# A nanobody against a Lactobacillales N-acetyltransferase

A tryptophan sits on a β-strand of the target, an N-acetyltransferase from Lactobacillales, near nonpolar side chains from a helix. A 124-residue nanobody is modelled against this surface. All structures and effects on binding here are computed predictions, not measurements.

Target sequence: MKIAMGLLSFISDFKDFDRLNKLCEKYQNEDNRALYLWKDEDTENFIGVIGVEFDDEDVLVRQIAVNPSFRHEGIAHKMLDAVQEINRKKSLMGTLELTSILTHWKEAPK

Starting nanobody: EVQLVESGGGLVQPGGSLRLSCAASGRTFGVKAMGWYRQAPGKGRELVAGIIAFTGYTGYADSVKGRFTISRDNAKNTLYLQMNSLRPEDTAVYYCAFSPIIIIPLGGDDYDYWGQGTLVTVSS

Computed backbone of the complex, before any changes:
């Protein structure tokens, strides 16, 4: 959980420690939420996080963060690919703030 | 905290079968990733099989595909590994692992909770 908190803190809303703690408590206590951590194969560092909420037909992506040093390497798209593979029967949706990232990801060649 | 206890290991002849169990106790609420790992003498720990909550997504090491089956019983908080057609190369200490966070790409060993292990020996 500490590694996930560090990555989530790159999101401006979660630079506030109280908001970050409340978010992490939701992921710990709500069965319909999950955190994914991306481990970079070259450096073996955790450099990205996706937070989701499940419903019957969709996976709602609520948080995406990538370590700023790695943002130009397509890490967000790789993470979305992995989450989609794990959740084959569901569609990935984004919150309003994430619509652009999800749209570009859906339009990208695979 | 989550506590994991493996059982079902032992000595078996090549071609035999074993069923490993992993009993989970404590705060099992919110566990999202579960897996079986093994470590042979002098080798690193490797993934054998994994299962993801909600979707039931499963993955297997190539060396065990078609022979091993991972499953879980949510009512008993128990993870299983059915091992069929066992070979001497399957000899190892087998560990179960649980995590509230899913590590991607799958196949790593960065799980939060680990059992103490159960020894499986395949020998004639």
């Amino acid at each position: 959980m500490k590694i996930a908190m560090g990555l989530l803190s790159f999101i401006s809303d979660f630079k506030d420690f109280d908001r970050l703690n409340k978010l992490c408590e939701k992921y710990q206590n709500e069965d319909n939420r999950a955190l994914y951590l991306w481990k970079d194969e070259d450096t073996e560092n955790f450099i990205g996080v996706i937070g989701v909420e499940f419903d019957d037909e969709d996976v709602l992506v609520r948080q995406i963060a990538v370590n700023p040093s790695f943002r130009h390497e397509g890490i967000a798209h790789k993470m979305l690919d992995a989450v989609q593979e794990i959740n084959r029967k569901k569609s990935l949706m984004g919150t309003l703030e994430l619509t652009s990232i999800l749209t570009h990801w859906k339009e990208a060649p695979k | 905290e989550v506590q994991l206890v493996e059982s079902g290991g032992g000595l078996v002849q090549p071609g035999g079968s074993l069923r490993l169990s992993c009993a989970a106790s404590g705060r099992t609420f919110g566990v999202k990733a579960m897996g079986w790992y093994r470590q042979a003498p002098g080798k690193g720990r490797e993934l054998v099989a994994g299962i993801i909550a909600f979707t039931g997504y499963t993955g297997y090491a190539d060396s065990v595909k078609g022979r091993f089956t991972i499953s879980r019983d949510n009512a008993k908080n128990t993870l299983y590994l059915q091992m069929n057609s066992l070979r001497p190369e399957d000899t190892a200490v087998y560990y179960c692992a649980f995590s509230p966070i899913i590590i991607i790409p799958l196949g790593g060993d960065d799980y939060d909770y680990w059992g103490q292990g159960t020894l499986v020996t395949v020998s004639s």

Numbering runs sequentially along each chain, without an antibody scheme. Each variant is built on, and compared with, the incumbent, the best design so far.

## The paired strand and its surroundings

If we make Tyr57Asn + Ile102Val, do we lose affinity?

Result: Yes, predicted affinity falls sharply. In the binder's CDR3 loop, Val102 keeps isoleucine's backbone hydrogen bonds to target Leu35 and Leu37 and still rests against Tyr36. In CDR2, Asn57 trades tyrosine's packing against target Ile86 for a hydrogen bond to its backbone, and binder Ile52 also leaves Ile86. Reduced nonpolar contact may be the cost.

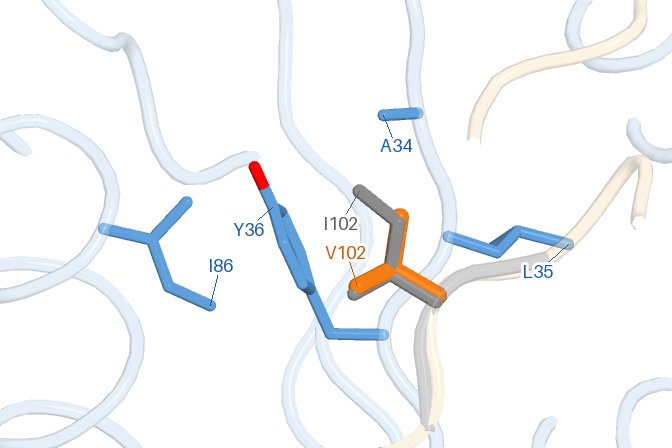
Ile102Val, with the old side chain gray, the new one orange, and target residues including Leu35 and Tyr36 blue. Throughout, dashed lines are the polar contacts of just the one model drawn; the description keeps to bonds found in a majority of the models.

How does Lys32Gln + Asp110Ser alter the way the binder recognises the target?

Result: Predicted recognition worsens greatly. In the incumbent, Lys32 of CDR1 hydrogen-bonds to the backbone of target Arg33, while Asp110 of CDR3 touches target Phe46 and forms a salt bridge with Lys39. The variant cannot be placed reliably, but losing either charge could matter.

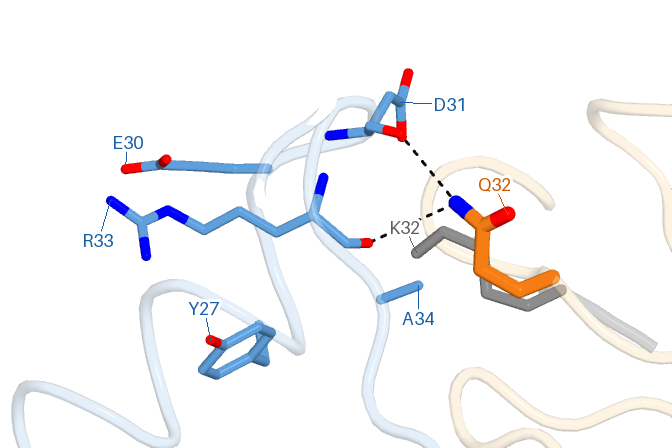
Lys32Gln beside target Tyr27, Glu30 and Arg33.

How is binding affected by Ile101Leu + Ile102Met?

Result: Very negatively, in the prediction. Binder Ile101 lies against target Met1, Leu35 and Leu37, and binder Ile102 pairs with the strand. No dependable complex emerges for the variant. Both replacements remain nonpolar, so isoleucine's β-branched shape, which favors strands, may be what is missing.

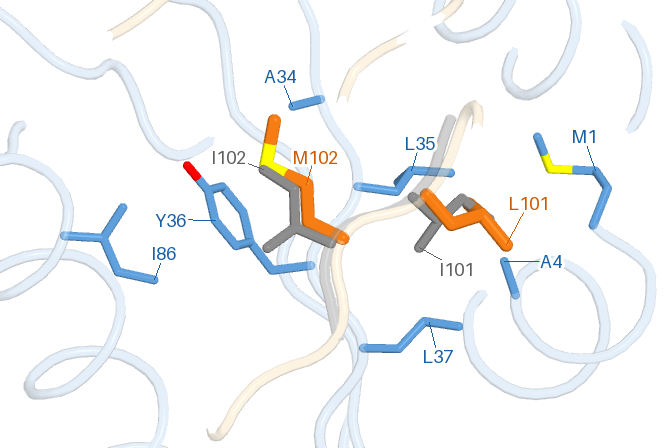
Ile101Leu + Ile102Met near target Met1, Leu35, Tyr36 and Leu37.

Does the Phe54Val + Leu106Ile variant bind more tightly than the incumbent?

Result: No, it is predicted to bind less tightly. Binder Phe54 reaches target Asp31, Asn32 and the target's own Phe54, whereas valine reaches only the last. Binder Ile106 preserves leucine's contact with target Ile86, so the missing ring is a plausible cause, though it is not tested alone.

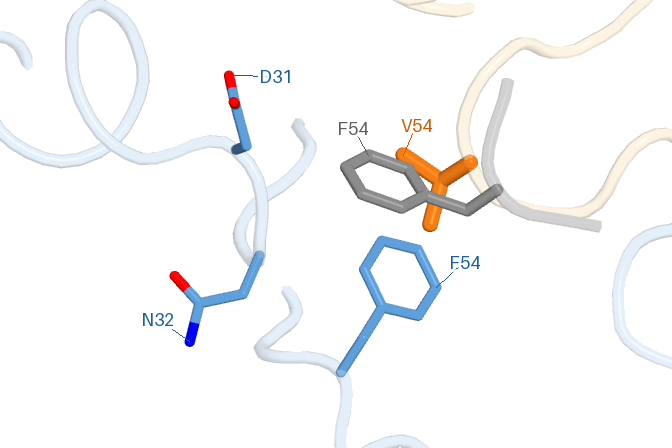
Binder Phe54Val facing target Asp31, Asn32 and Phe54.

Does Tyr57Ser + Pro105Tyr reduce binding to the target?

Result: Yes, it greatly reduces predicted binding. The incumbent's Tyr57 covers target Ile86, and its Pro105 rests on the target's tryptophan, Trp38. The new contacts are uncertain, but serine offers little packing surface and tyrosine lacks proline's backbone restraint.

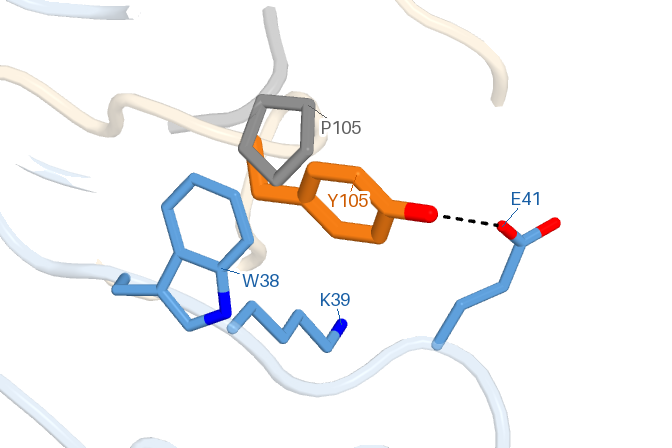
Pro105Tyr beside target Trp38, Lys39 and Glu41.

If we make Gly30Ala + Pro105Ala, do we lose affinity?

Result: Yes, computed affinity drops steeply. Binder Gly30 only grazes target Gln28 and Asp31, while binder Pro105 meets Trp38. With no trustworthy model of the variant, altered loop shape at either position remains a guess.

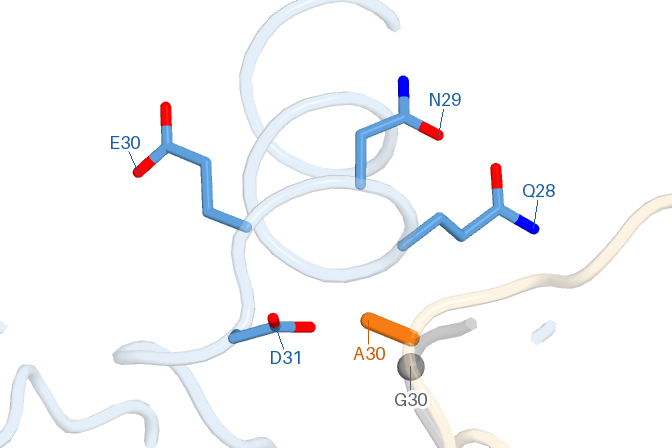
Gly30Ala near target Gln28 and Asp31.

## The target's amino terminus and the neighbouring strand

How does Phe54Tyr + Ile101Glu alter recognition of the target?

Result: Predicted recognition improves, and this variant becomes the incumbent. Binder Tyr54 retains the ring's contacts. Binder Glu101 gives up packing against target Met1 and Leu35, but stays against Leu37 and hydrogen-bonds to the Met1 backbone. Binder Lys32 adds bonds to the backbone of target Tyr27 and Glu30. These polar gains may outweigh the lost packing, which includes binder Phe29 on target Asp31 and binder Ile52 on target Ile86. Neither substitution can be credited alone.

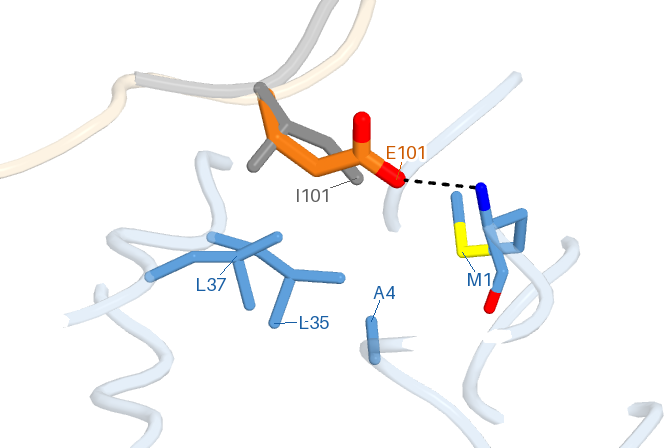
Ile101Glu among target Met1, Ala4, Leu35 and Leu37.

How is binding affected by Ile104Glu + Pro105Asn?

Result: Negatively, by a large computed margin. Binder Ile104 nestles among target Tyr36, Trp38, Met79 and Ala82, with backbone bonds to Leu37 and Lys39. The variant's position is unresolved, but a charge probably suits this nonpolar pocket poorly, and the neighbouring proline ring is gone too.

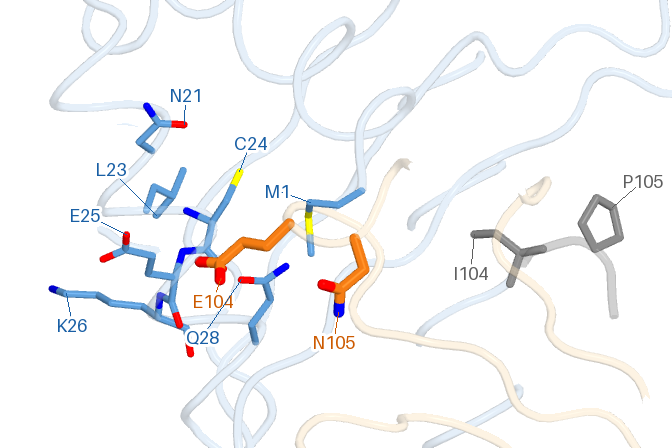
Ile104Glu + Pro105Asn overlaid on the incumbent's pose, with target Met1, Cys24 and Gln28 among the residues drawn.

Does the Phe29Asp + Ile103Asp variant bind more tightly than the incumbent?

Result: No, far less tightly, as modelled. Binder Phe29 touches target Asn29, and binder Ile103 lies against target Leu37 and Phe46. No reliable arrangement is found for the variant. Aspartate, charged and a weak strand former, seems ill suited to position 103.

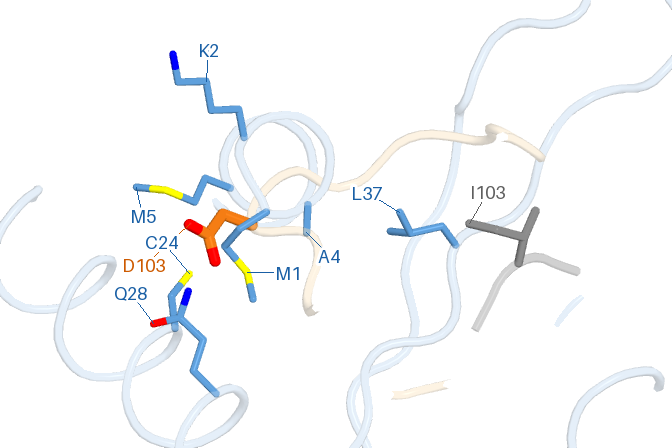
Ile103Asp superimposed on the incumbent's pose, shown with target Met1, Ala4 and Leu37.

Does Pro105Thr + Leu106Ser reduce binding?

Result: Yes, expected binding is much reduced. Binder Thr105 still meets target Trp38 and adds packing and a hydrogen bond at Lys39, but binder Ser106 loses leucine's hold on target Ile86. Binder Ile104 also loses its backbone bond to Lys39, and binder Ile103 its contact with Leu37, suggesting that the strand pairing loosens.

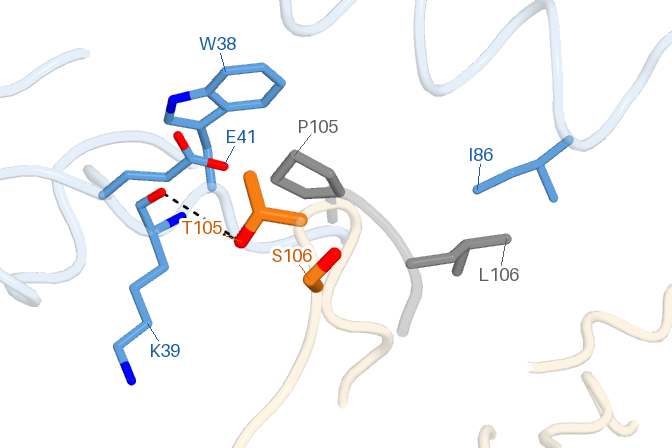
Pro105Thr + Leu106Ser beside target Trp38, Lys39 and Ile86.

## The CDR1 and CDR2 flanks

If we make Phe29Ser + Pro100Leu, do we lose affinity?

Result: No, we gain predicted affinity, and both substitutions join the incumbent. Binder Ser29 only brushes target Gln28, whereas phenylalanine leans on Asn29. Neither proline nor leucine at binder position 100 touches the target consistently, so direct contacts do not explain the gain. The loops may settle differently, since binder Lys32 now meets target Ala34 and binder Glu101 meets target Leu35.

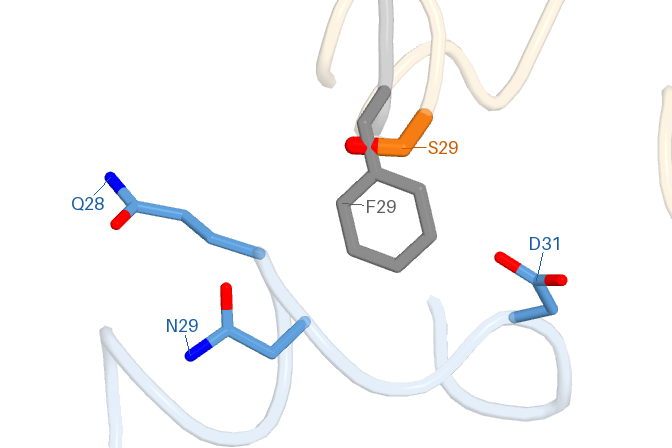
Phe29Ser near target Gln28, Asn29 and Asp31.

How does Lys32Ile + Thr55Ile alter recognition?

Result: Modelled recognition becomes far worse. Binder position 55 touches target Phe54 before and after. Binder Ile32 still contacts target Ala34, but cannot reproduce lysine's hydrogen bonds to the backbone of Tyr27, Glu30 and Arg33. A new backbone bond between binder Gly30 and target Gln28 apparently fails to compensate.

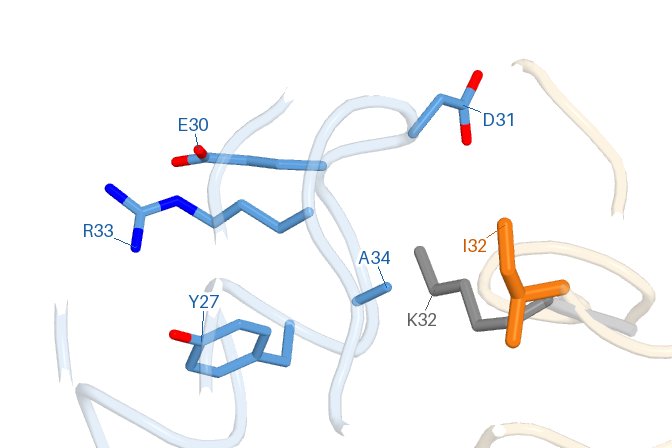
Lys32Ile facing target Tyr27, Glu30, Arg33 and Ala34.

How is binding affected by Tyr54Leu + Ile102Tyr?

Result: Very negatively, by computation. The binder loses the ring beside target Asp31, Asn32 and Phe54, and gains one where its isoleucine meets target Tyr36. Lost packing or crowding could be responsible, but the variant's geometry is too uncertain to tell.

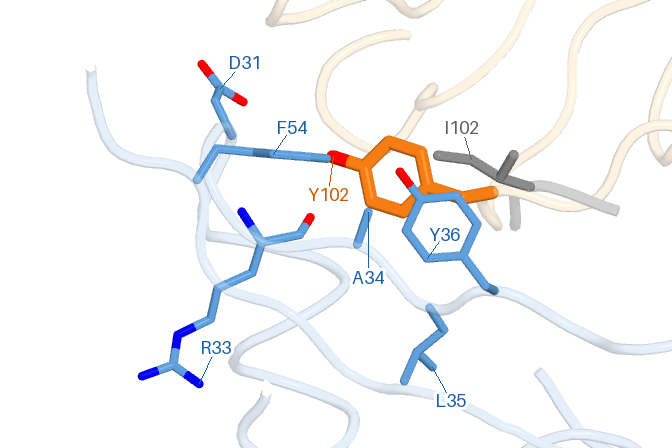
Ile102Tyr laid onto the incumbent's pose, near target Ala34, Leu35 and Tyr36.

## The surface between strand and helix

Does the Tyr57Trp + Ile104Asp variant bind more tightly than the incumbent?

Result: No, it is expected to bind far less tightly. Binder Trp57 keeps the contact with target Ile86, which binder Ile52 regains and Leu106 loses. Binder Asp104 retains the backbone bonds and touches target Trp38, but loses Tyr36, Met79 and Ala82. Strand pairing therefore seems insufficient without a filled pocket.

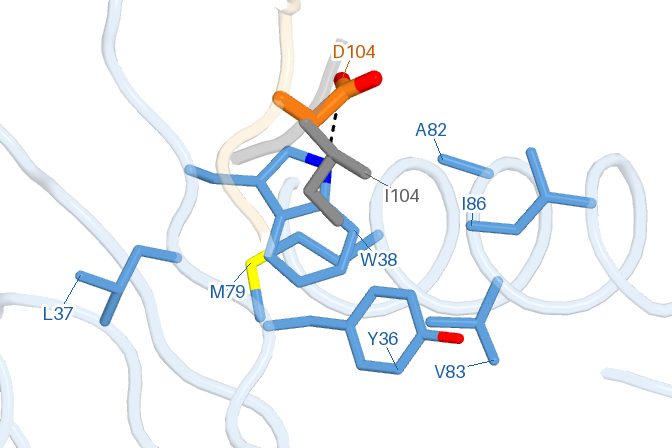
Ile104Asp among target Tyr36, Trp38, Met79 and Ala82.

Does Ile102Gly + Ile104Gln reduce binding?

Result: Yes, predicted binding falls heavily. Both binder isoleucines pair with the target strand and contact its Tyr36. The variant has no convincing placement. Glycine probably makes the strand too flexible, while glutamine brings a polar group to the pocket position.

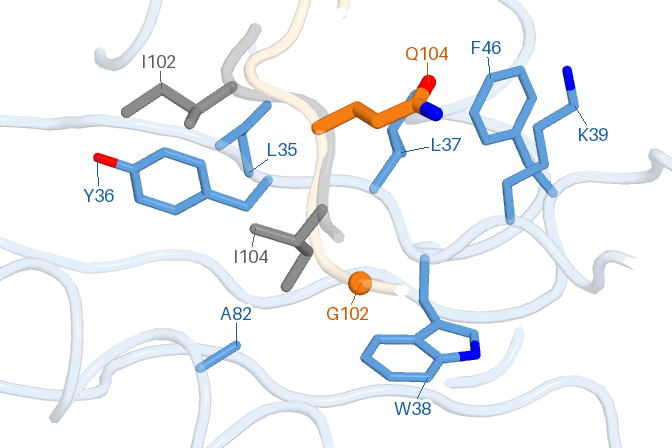
Ile102Gly + Ile104Gln along target Leu35 to Lys39.

If we make Lys32His + Pro105Ala, do we lose affinity?

Result: Yes, the predicted loss is large. The new contacts cannot be read with confidence. Histidine may be too short to reach lysine's backbone partners at target Tyr27, Glu30 and Arg33, and alanine offers target Trp38 less surface than proline does.

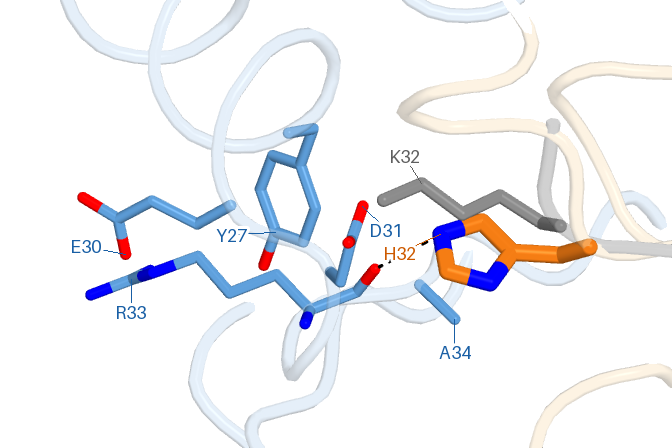
Lys32His near target Tyr27, Glu30 and Arg33.

How does Tyr57Phe + Ile102Phe alter recognition?

Result: Computed recognition worsens severely. Binder position 57, beside target Ile86, loses only a hydroxyl, whereas position 102, beside target Tyr36, gains a bulky ring. The latter looks more disruptive, although no firm structure confirms this.

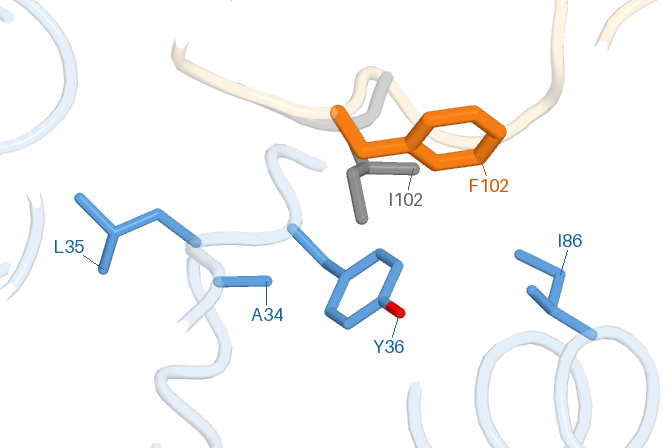
Ile102Phe beside target Leu35, Tyr36 and Ile86.

How is binding affected by Gly30Leu + Ile102Trp?

Result: Negatively, with a steep predicted decline. Binder Gly30 scarcely reaches target Gln28, while binder Ile102 sits directly on the target strand. The variant's fit is undetermined, but leucine could strain CDR1 and tryptophan could obstruct the pairing.

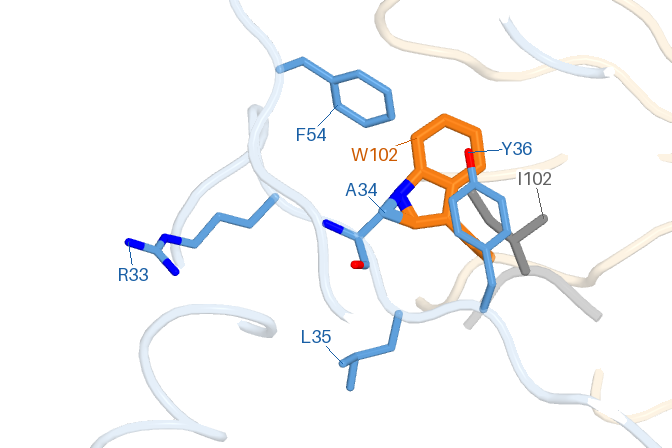
Ile102Trp near target Leu35, Tyr36 and Phe54.

## The whole interface

The best design carries Phe29Ser + Phe54Tyr + Pro100Leu + Ile101Glu. It is predicted to bind far better than the starting nanobody, and its interface is modelled with confidence.

Final sequence: EVQLVESGGGLVQPGGSLRLSCAASGRTSGVKAMGWYRQAPGKGRELVAGIIAYTGYTGYADSVKGRFTISRDNAKNTLYLQMNSLRPEDTAVYYCAFSLEIIIPLGGDDYDYWGQGTLVTVSS

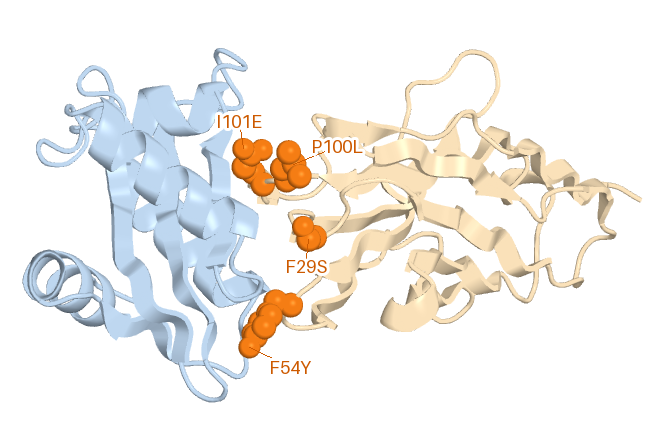
The final complex, with the target pale blue, the binder pale orange and the substituted side chains as orange spheres.

The predictions favor a CDR3 that pairs its backbone with target Leu35, Leu37 and Lys39 and presents β-branched, nonpolar side chains. Binder Ile102 meets target Tyr36, Ile103 meets target Leu37 and Phe46, and Ile104 fills the pocket between strand and helix. Binder Pro105 and Leu106 extend this packing to target Trp38 and Ile86.

Around that core, the favored binder has aromatic rings at 54 and 57, a long hydrogen-bond donor in Lys32, Glu101 reaching the target's amino terminus, and Asp110 opposite target Lys39. Its positions 29 and 100 leave room for change.

Because substitutions come in pairs, each positional preference is an inference. On that basis, the predictions argue against polar residues at binder positions 103, 104 and 106, reshaping Ile102, and replacing Lys32 or Pro105.